# Mutating a minibinder against Anaerotruncus ADP-ribose pyrophosphatase

The target was ADP-ribose pyrophosphatase from Anaerotruncus.

Target sequence: MAHYEKTIDSKVIYEGKILTLRRDTVELENGNHAAREVIDHPGGVAVLAIDEHEHILFVSQFRYPFGGVMLELPAGKLERGENPQECGVRELSEECGCKADCFVPLAKMYPTCAYDTEIIHIFLATGLHQSRQHLDEDEFLTVRRIPVEKAVQMVLDGEIPDAKTQLGILKYDTLRRRGNQN

Starting binder sequence: GAEEIREVLRTARIRMRIAIPLFAQSLEQGDDPESKAEDMAEFQKMLARMKKRIEELERELAALQ

Predicted structure:
Amino acid sequence: MAHYEKTIDSKVIYEGKILTLRRDTVELENGNHAAREVIDHPGGVAVLAIDEHEHILFVSQFRYPFGGVMLELPAGKLERGENPQECGVRELSEECGCKADCFVPLAKMYPTCAYDTEIIHIFLATGLHQSRQHLDEDEFLTVRRIPVEKAVQMVLDGEIPDAKTQLGILKYDTLRRRGNQN
Amino acid sequence: GAEEIREVLRTARIRMRIAIPLFAQSLEQGDDPESKAEDMAEFQKMLARMKKRIEELERELAALQ
């Protein structure tokens, strides 16, 4: 049995450079109308890049909404119609100066499915080798390498609040434990 | 040393075993036949690179014994 809500009307409240806020009127299954506030966001990618010594590449950068520096996976925004894997490869190269021999989907994350259309595509990148770092003019970040075991502990201890970063780390850790005959 | 190579080799094998089901899951979620064919070709190239790296490590380890 499928559920649905039918869009009756859609109104853009704010159209910004990054996101668009719209307010829709929908018809519910019982015929009643309701308002739905929706943030349209093009989505993004994040890369769990792990070297041969089981160290994860992180970036530290300022996150204005929270007024502080956050430790995160290398990440970037999708352009309209852009292939997520190509975006991830590009962002890893630009932010960390790395390319990978293996680059596969790890997870798809819906950060806030109640009102946000953002989808974050998380990739696993291994077989790392050096490339040229090329940050955007207004982009400032520091690259760190952290052992997987320590990164997992940092997630458990609440030291890494970023959701896509937690998911990438924990999913990889779970998969490798199962691959090691857990 | 040999111990370091053994650890890197173990990790590389585990990562290859992880990559296959992750790719299979991703392919099942796609719905464009042309995109799926392109994705499969890219994945096969990635597997070949991973296997080649494992073979290189196996040769390096053998040379130390």

All structures and outcomes below were computed, and none was confirmed by experiment.

## Candidate 1: I18P+R53Q

Ile18, in the binder's first helix, rested against target Leu175 and Arg176, while Arg53, in its second helix, formed a salt bridge with target Glu52. Mutating both was predicted to be strongly deleterious, and the starting design remained the parent.

The mutant could not be placed reliably on the target. Proline lacks the backbone NH that a helix needs and may have distorted this one, but removing the Arg53 charge could also have contributed.

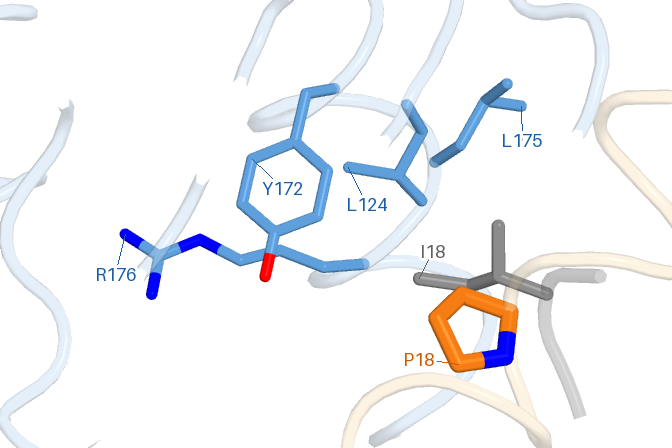
I18P near target Leu175 and Arg176, with the old side chain in gray, the new one in orange and target residues in blue. Throughout, dashed lines are the polar contacts of just the one model drawn; a bond that most other predictions lack is treated as absent in the text.

## Candidate 2: R15H

Binder Arg15 lay against target Ile50 and Thr126, formed a salt bridge with Glu54, and hydrogen-bonded to Tyr172 and the Asp51 backbone. With histidine there, predicted affinity was much higher, and this candidate became the parent.

His15 still met target Ile50 and Thr126, packed against Tyr172, and hydrogen-bonded to Glu54 and Tyr172. Binder Thr11, Ile18 and Leu22 gained contacts with target Glu52, Tyr172 and Val104, respectively, while Ile14 eased away from target Asn180. The compact ring probably let the helix settle better while still satisfying polar partners.

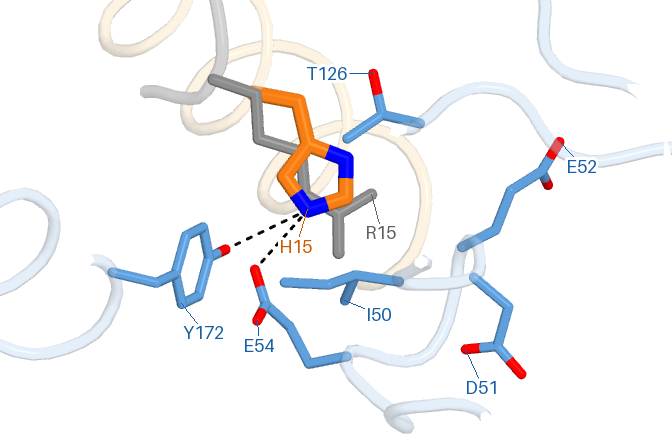
R15H among target Ile50, Asp51, Glu54, Thr126 and Tyr172.

## Candidate 3: R17G+L22H

In the parent, Arg17 touched target Gly179 and hydrogen-bonded to Asn180, and binder Leu22 sat among target Val104, Leu106 and Leu175. The double mutant was a far poorer predicted binder and was dropped.

No dependable binding arrangement emerged. A polar histidine plausibly suited that hydrophobic patch badly, and glycine may have loosened the helix, but the two effects were not separated.

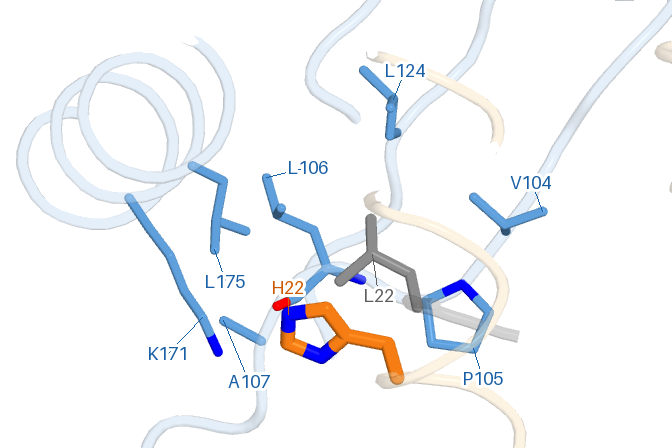
L22H beside target Val104, Leu106, Leu124 and Leu175.

## Candidate 4: R17H

This mutation changed only binder Arg17, the partner of target Gly179 and Asn180. It was predicted to be neutral and was not kept.

His17 made no consistent contact with the target, so the arginine's interactions appeared dispensable in this parent. Their loss alone was therefore unlikely to explain the previous result.

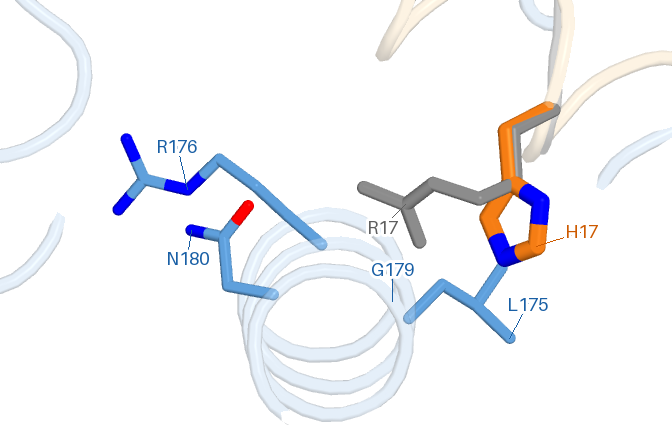
R17H near target Gly179 and Asn180.

## Candidate 5: T11A

Binder Thr11 contacted target Glu52 and Glu54 and hydrogen-bonded to the Glu52 backbone. Alanine left the modelled interaction about as strong as before, and the parent stayed.

Ala11 touched only target Glu54. Binder His15 also lost contact with target Ile50, as did binder Met46 with target Phe103. The threonine's hydrogen bond apparently added little, perhaps because water could replace it.

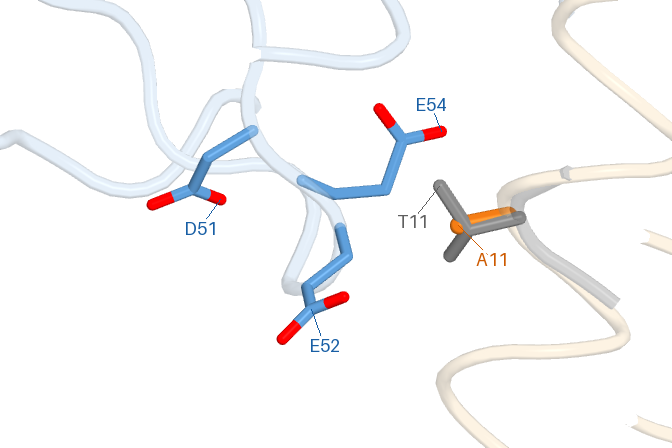
T11A beside target Glu52 and Glu54.

## Candidate 6: T11S+R17K

Two conservative mutations replaced binder Thr11, next to target Glu52 and Glu54, and binder Arg17, next to target Gly179 and Asn180. Predicted affinity was essentially unchanged, so neither was carried forward.

Ser11 touched and hydrogen-bonded to target Glu54, and Lys17 lay against target Gly179, bonding to its backbone. One set of polar contacts seemed to stand in for another.

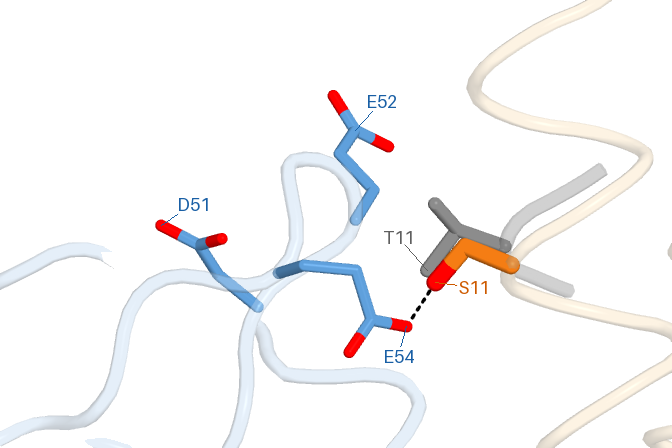
T11S with target Asp51, Glu52 and Glu54.

## Candidate 7: I14T+M46Q

Binder Ile14 only grazed target Glu54, Tyr172, Arg176 and Asn180, while Met46, on the second helix, lay against target Cys102 and Phe103. The pair was predicted to be beneficial and became part of the parent.

Thr14 settled against target Arg176. Gln46 kept the Cys102 contact and hydrogen-bonded to the backbone of target Phe103. An amide can pair with a strand's exposed backbone in a way methionine cannot, which may explain the gain, although Thr14 could share the credit.

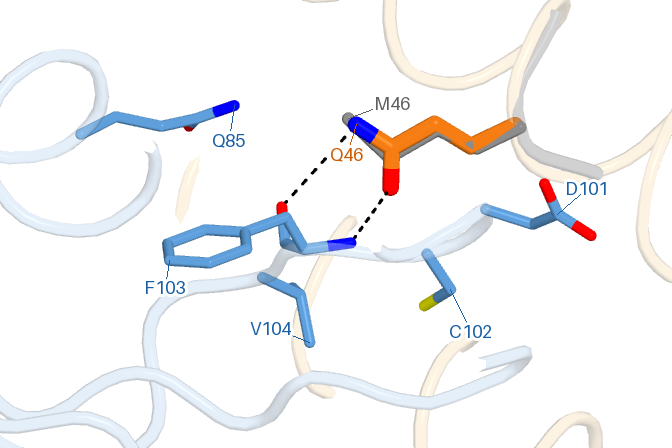
M46Q beside target Cys102, Phe103 and Val104.

## Candidate 8: V8A+F23L

Both mutations shrank side chains on the binder's first helix, where Val8 met target Glu52 and Phe23 covered target Cys102 and Val104. The modelled interaction got weaker, and the candidate was set aside.

Ala8 scarcely reached Glu52, and Leu23 retained only Val104. Binder Leu22 also lost target Leu106, and the salt bridge from binder Arg53 to target Glu52 disappeared. Reduced bulk at either site may have unsettled the neighboring contacts.

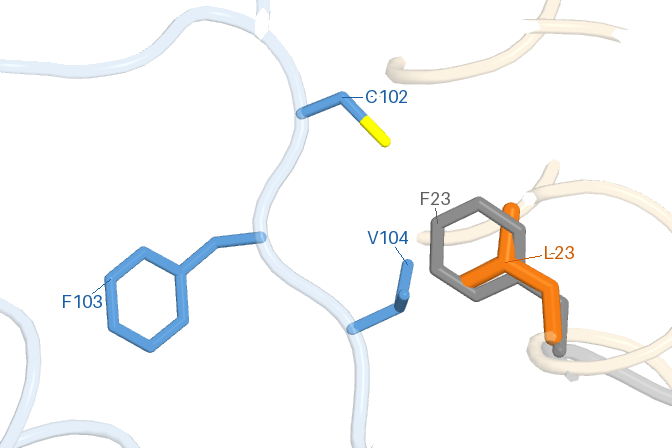
F23L near target Cys102, Phe103 and Val104.

## Candidate 9: P21E+E28A

Neither Pro21 nor Glu28, both in the binder's first helix, had a lasting contact with the target. Replacing them gave a better predicted binder, which became the parent.

Glu21 just brushed target Leu175, and Ala28 stayed off the interface. Elsewhere, binder Arg17 traded its hydrogen bond to target Asn180 for one to the Leu175 backbone. Binder Leu22 and Phe43 picked up target Leu124 and Val104, respectively, while binder Phe23 left Cys102 and Val104. Removing a proline may have let the helix seat differently, though neither mutation was tested alone.

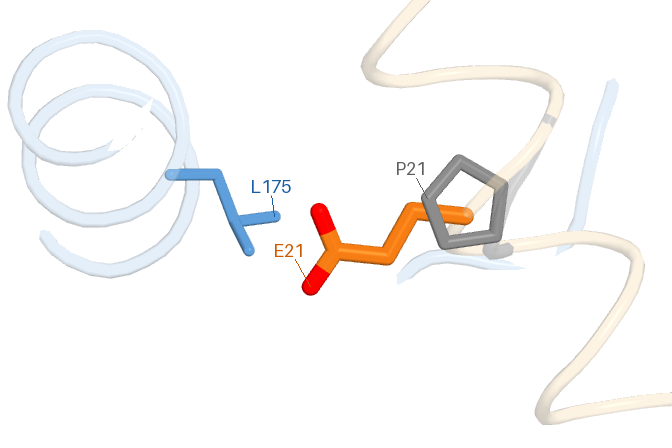
P21E next to target Leu175.

## Candidate 10: R17A+F43Q

Binder Arg17 now bonded to the backbone of target Leu175 and touched Gly179, and binder Phe43 leaned on target Val104. These mutations were expected to hurt substantially and were discarded.

Neither new residue held a contact with the target. Binder Ser26 lost target Pro105, and binder Gln46 lost Cys102 and its bond to Phe103, although binder Ala19 and Phe23 moved onto Val104. Losing the aromatic ring may have dislodged the second helix, but Arg17 could also have mattered more in this parent.

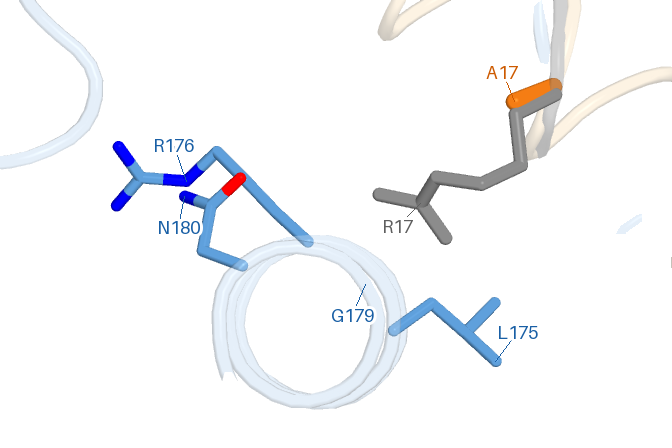
R17A near target Leu175, Arg176 and Gly179.

## Candidate 11: H15Q+Q25E

Binder His15 nestled against target Ile50, Thr126 and Tyr172, hydrogen-bonding to the tyrosine, whereas binder Gln25 had no regular partner. The combination was predicted to be neutral, leaving the parent in place.

Gln15 kept target Thr126 and Tyr172 and bonded to the Asp51 backbone, while Glu25 only skimmed target Lys171. Glutamine probably offered a similar balance of size and polarity to histidine.

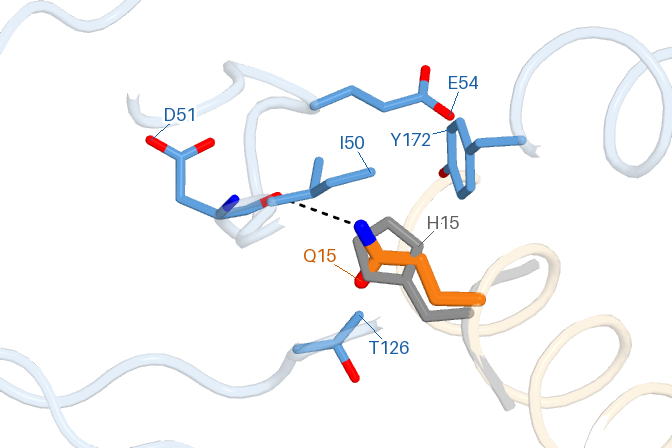
H15Q among target Ile50, Asp51, Thr126 and Tyr172.

## Candidate 12: I5T+V8K

Near the binder's N terminus, Ile5 made no persistent target contact and Val8 rested on target Glu52. Predicted affinity was far lower after these mutations, and neither was retained.

Thr5 remained uninvolved, and Lys8 made only glancing contact with target Glu52 and His53 despite the nearby negative charge. Binder Phe43 and Gln46 lost contacts along the target strand from Cys102 to Val104, including the backbone hydrogen bond, while binder Ala19 and Phe23 gained Val104. This suggested a shift of the whole binder, which the local contacts did not explain.

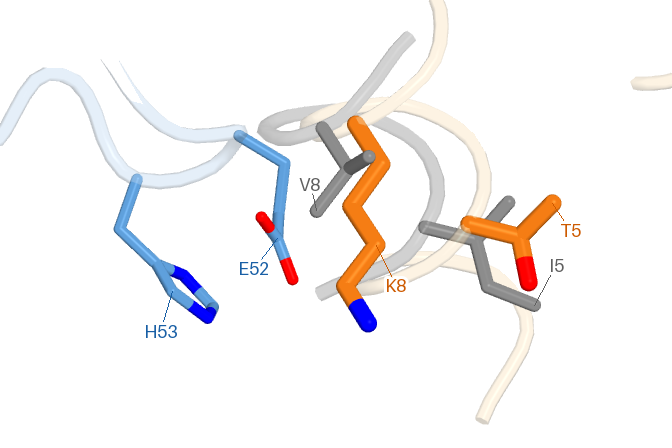
I5T+V8K with target Glu52 and His53.

## Candidate 13: H15Q+M40L

Glutamine again replaced binder His15 beside target Ile50, Thr126 and Tyr172, this time along with a mutation of binder Met40, which lay off the interface. The modelled interaction hardly changed, and the parent was kept.

Gln15 again touched target Thr126 and Tyr172 and bonded to the Asp51 backbone, while Leu40 found no partner. This supported glutamine as a workable substitute for histidine.

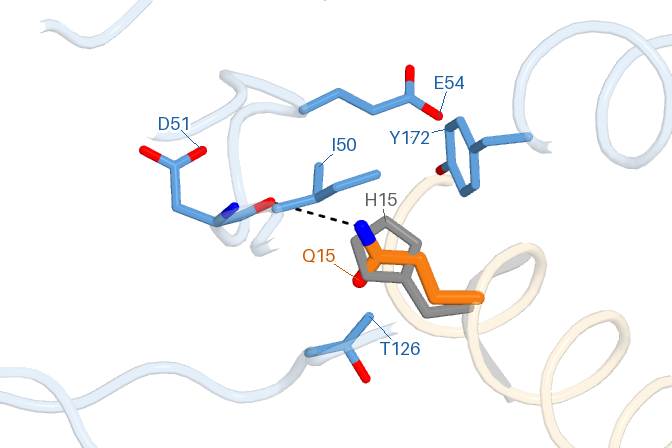
H15Q beside target Asp51, Glu54, Thr126 and Tyr172.

## Candidate 14: V8L+K51E

Binder Val8 contacted target Glu52, while Lys51 on the second helix did not engage the target. The pair was expected neither to help nor to hurt and was not adopted.

Leu8 preserved the Glu52 contact, and binder Glu51 stayed clear of the target. Position 8 apparently had room for a larger aliphatic side chain.

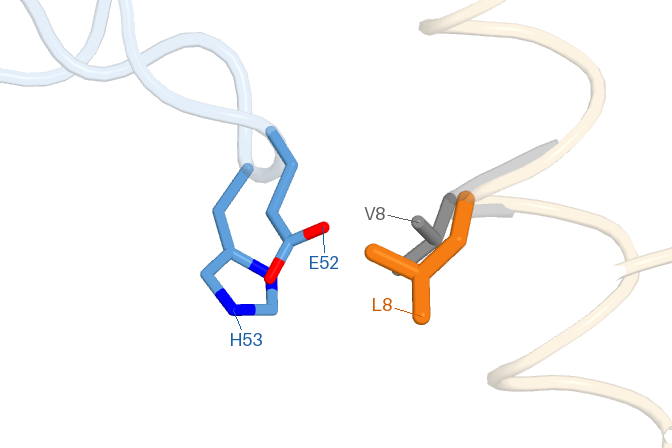
V8L near target Glu52 and His53.

## Candidate 15: M40L

Here binder Met40, which had no stable target contact, was mutated alone. Predicted affinity stayed about level, and the parent kept its methionine.

Leu40 did not engage the target either, consistent with a mild hydrophobic swap outside the interface.

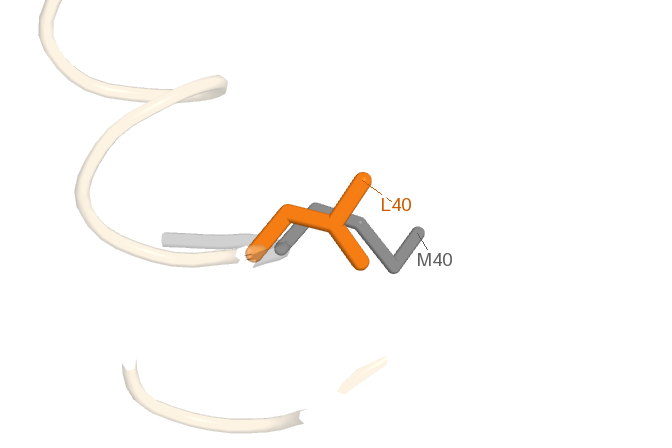
M40L, with no target residue close enough to be drawn.

## Candidate 16: R17Q+Q46N

Binder Arg17 touched target Gly179 and bonded to the Leu175 backbone. Binder Gln46 lay against target Cys102 and Phe103 and bonded to the Phe103 backbone. Shortening both made the modelled interaction much weaker, and the candidate was dropped.

Gln17 hardly reached Gly179. Asn46 still touched Cys102 but bonded to the backbone of target Asp101 instead. Asparagine may have been too short to reach Phe103, although a cost at position 17 could not be excluded.

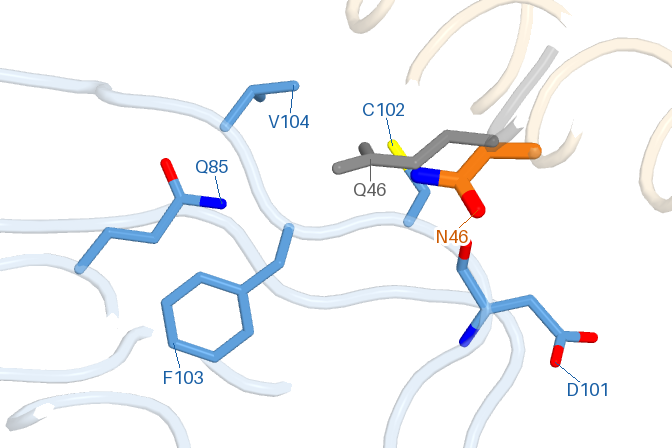
Q46N beside target Asp101, Cys102 and Phe103.

## The final design: I14T+R15H+P21E+E28A+M46Q

Candidate 9 was the best overall. It was a far better predicted binder than the starting design, and its interface was modelled with confidence.

Final binder sequence: GAEEIREVLRTARTHMRIAIELFAQSLAQGDDPESKAEDMAEFQKQLARMKKRIEELERELAALQ

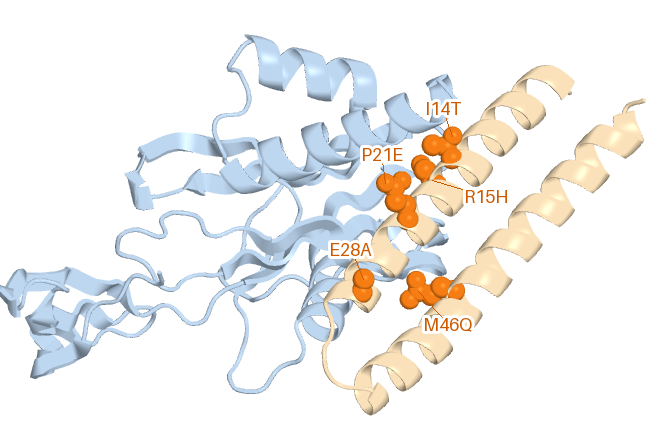
The whole final complex, with the target in pale blue, the binder in pale orange and the side chains that differ from the start as orange spheres.

## What this target wants from a binder

The predictions favored a hydrophobic center on the binder's first helix, with Ile18 against target Tyr172, Leu175 and Arg176, and Leu22 against target Val104, Leu106, Leu124 and Leu175. Beside it, binder position 15 suited a medium-sized polar residue facing target Ile50, Thr126 and Tyr172. Histidine in place of arginine was the only gain traced to a single mutation, and glutamine appeared comparable.

On the second helix, the favored arrangement followed the target strand from Asp101 to Val104. Binder Phe43 covered Val104, Gln46 bonded to the Phe103 backbone, Met50 met Cys102, and Arg49 paired with Asp101. Target Glu52 was held by binder Arg53 and an aliphatic residue at position 8, either valine or leucine. Binder positions 11, 25, 40 and 51 tolerated the mutations tried, as did position 17 with histidine or lysine in an earlier parent.

The predictions argued against proline or glycine within the first helix, polar residues at binder positions 22 and 43, alanine or lysine at 8, and a shorter amide at 46. Each of those warnings came from paired mutations, so the blame on any one residue remained an inference.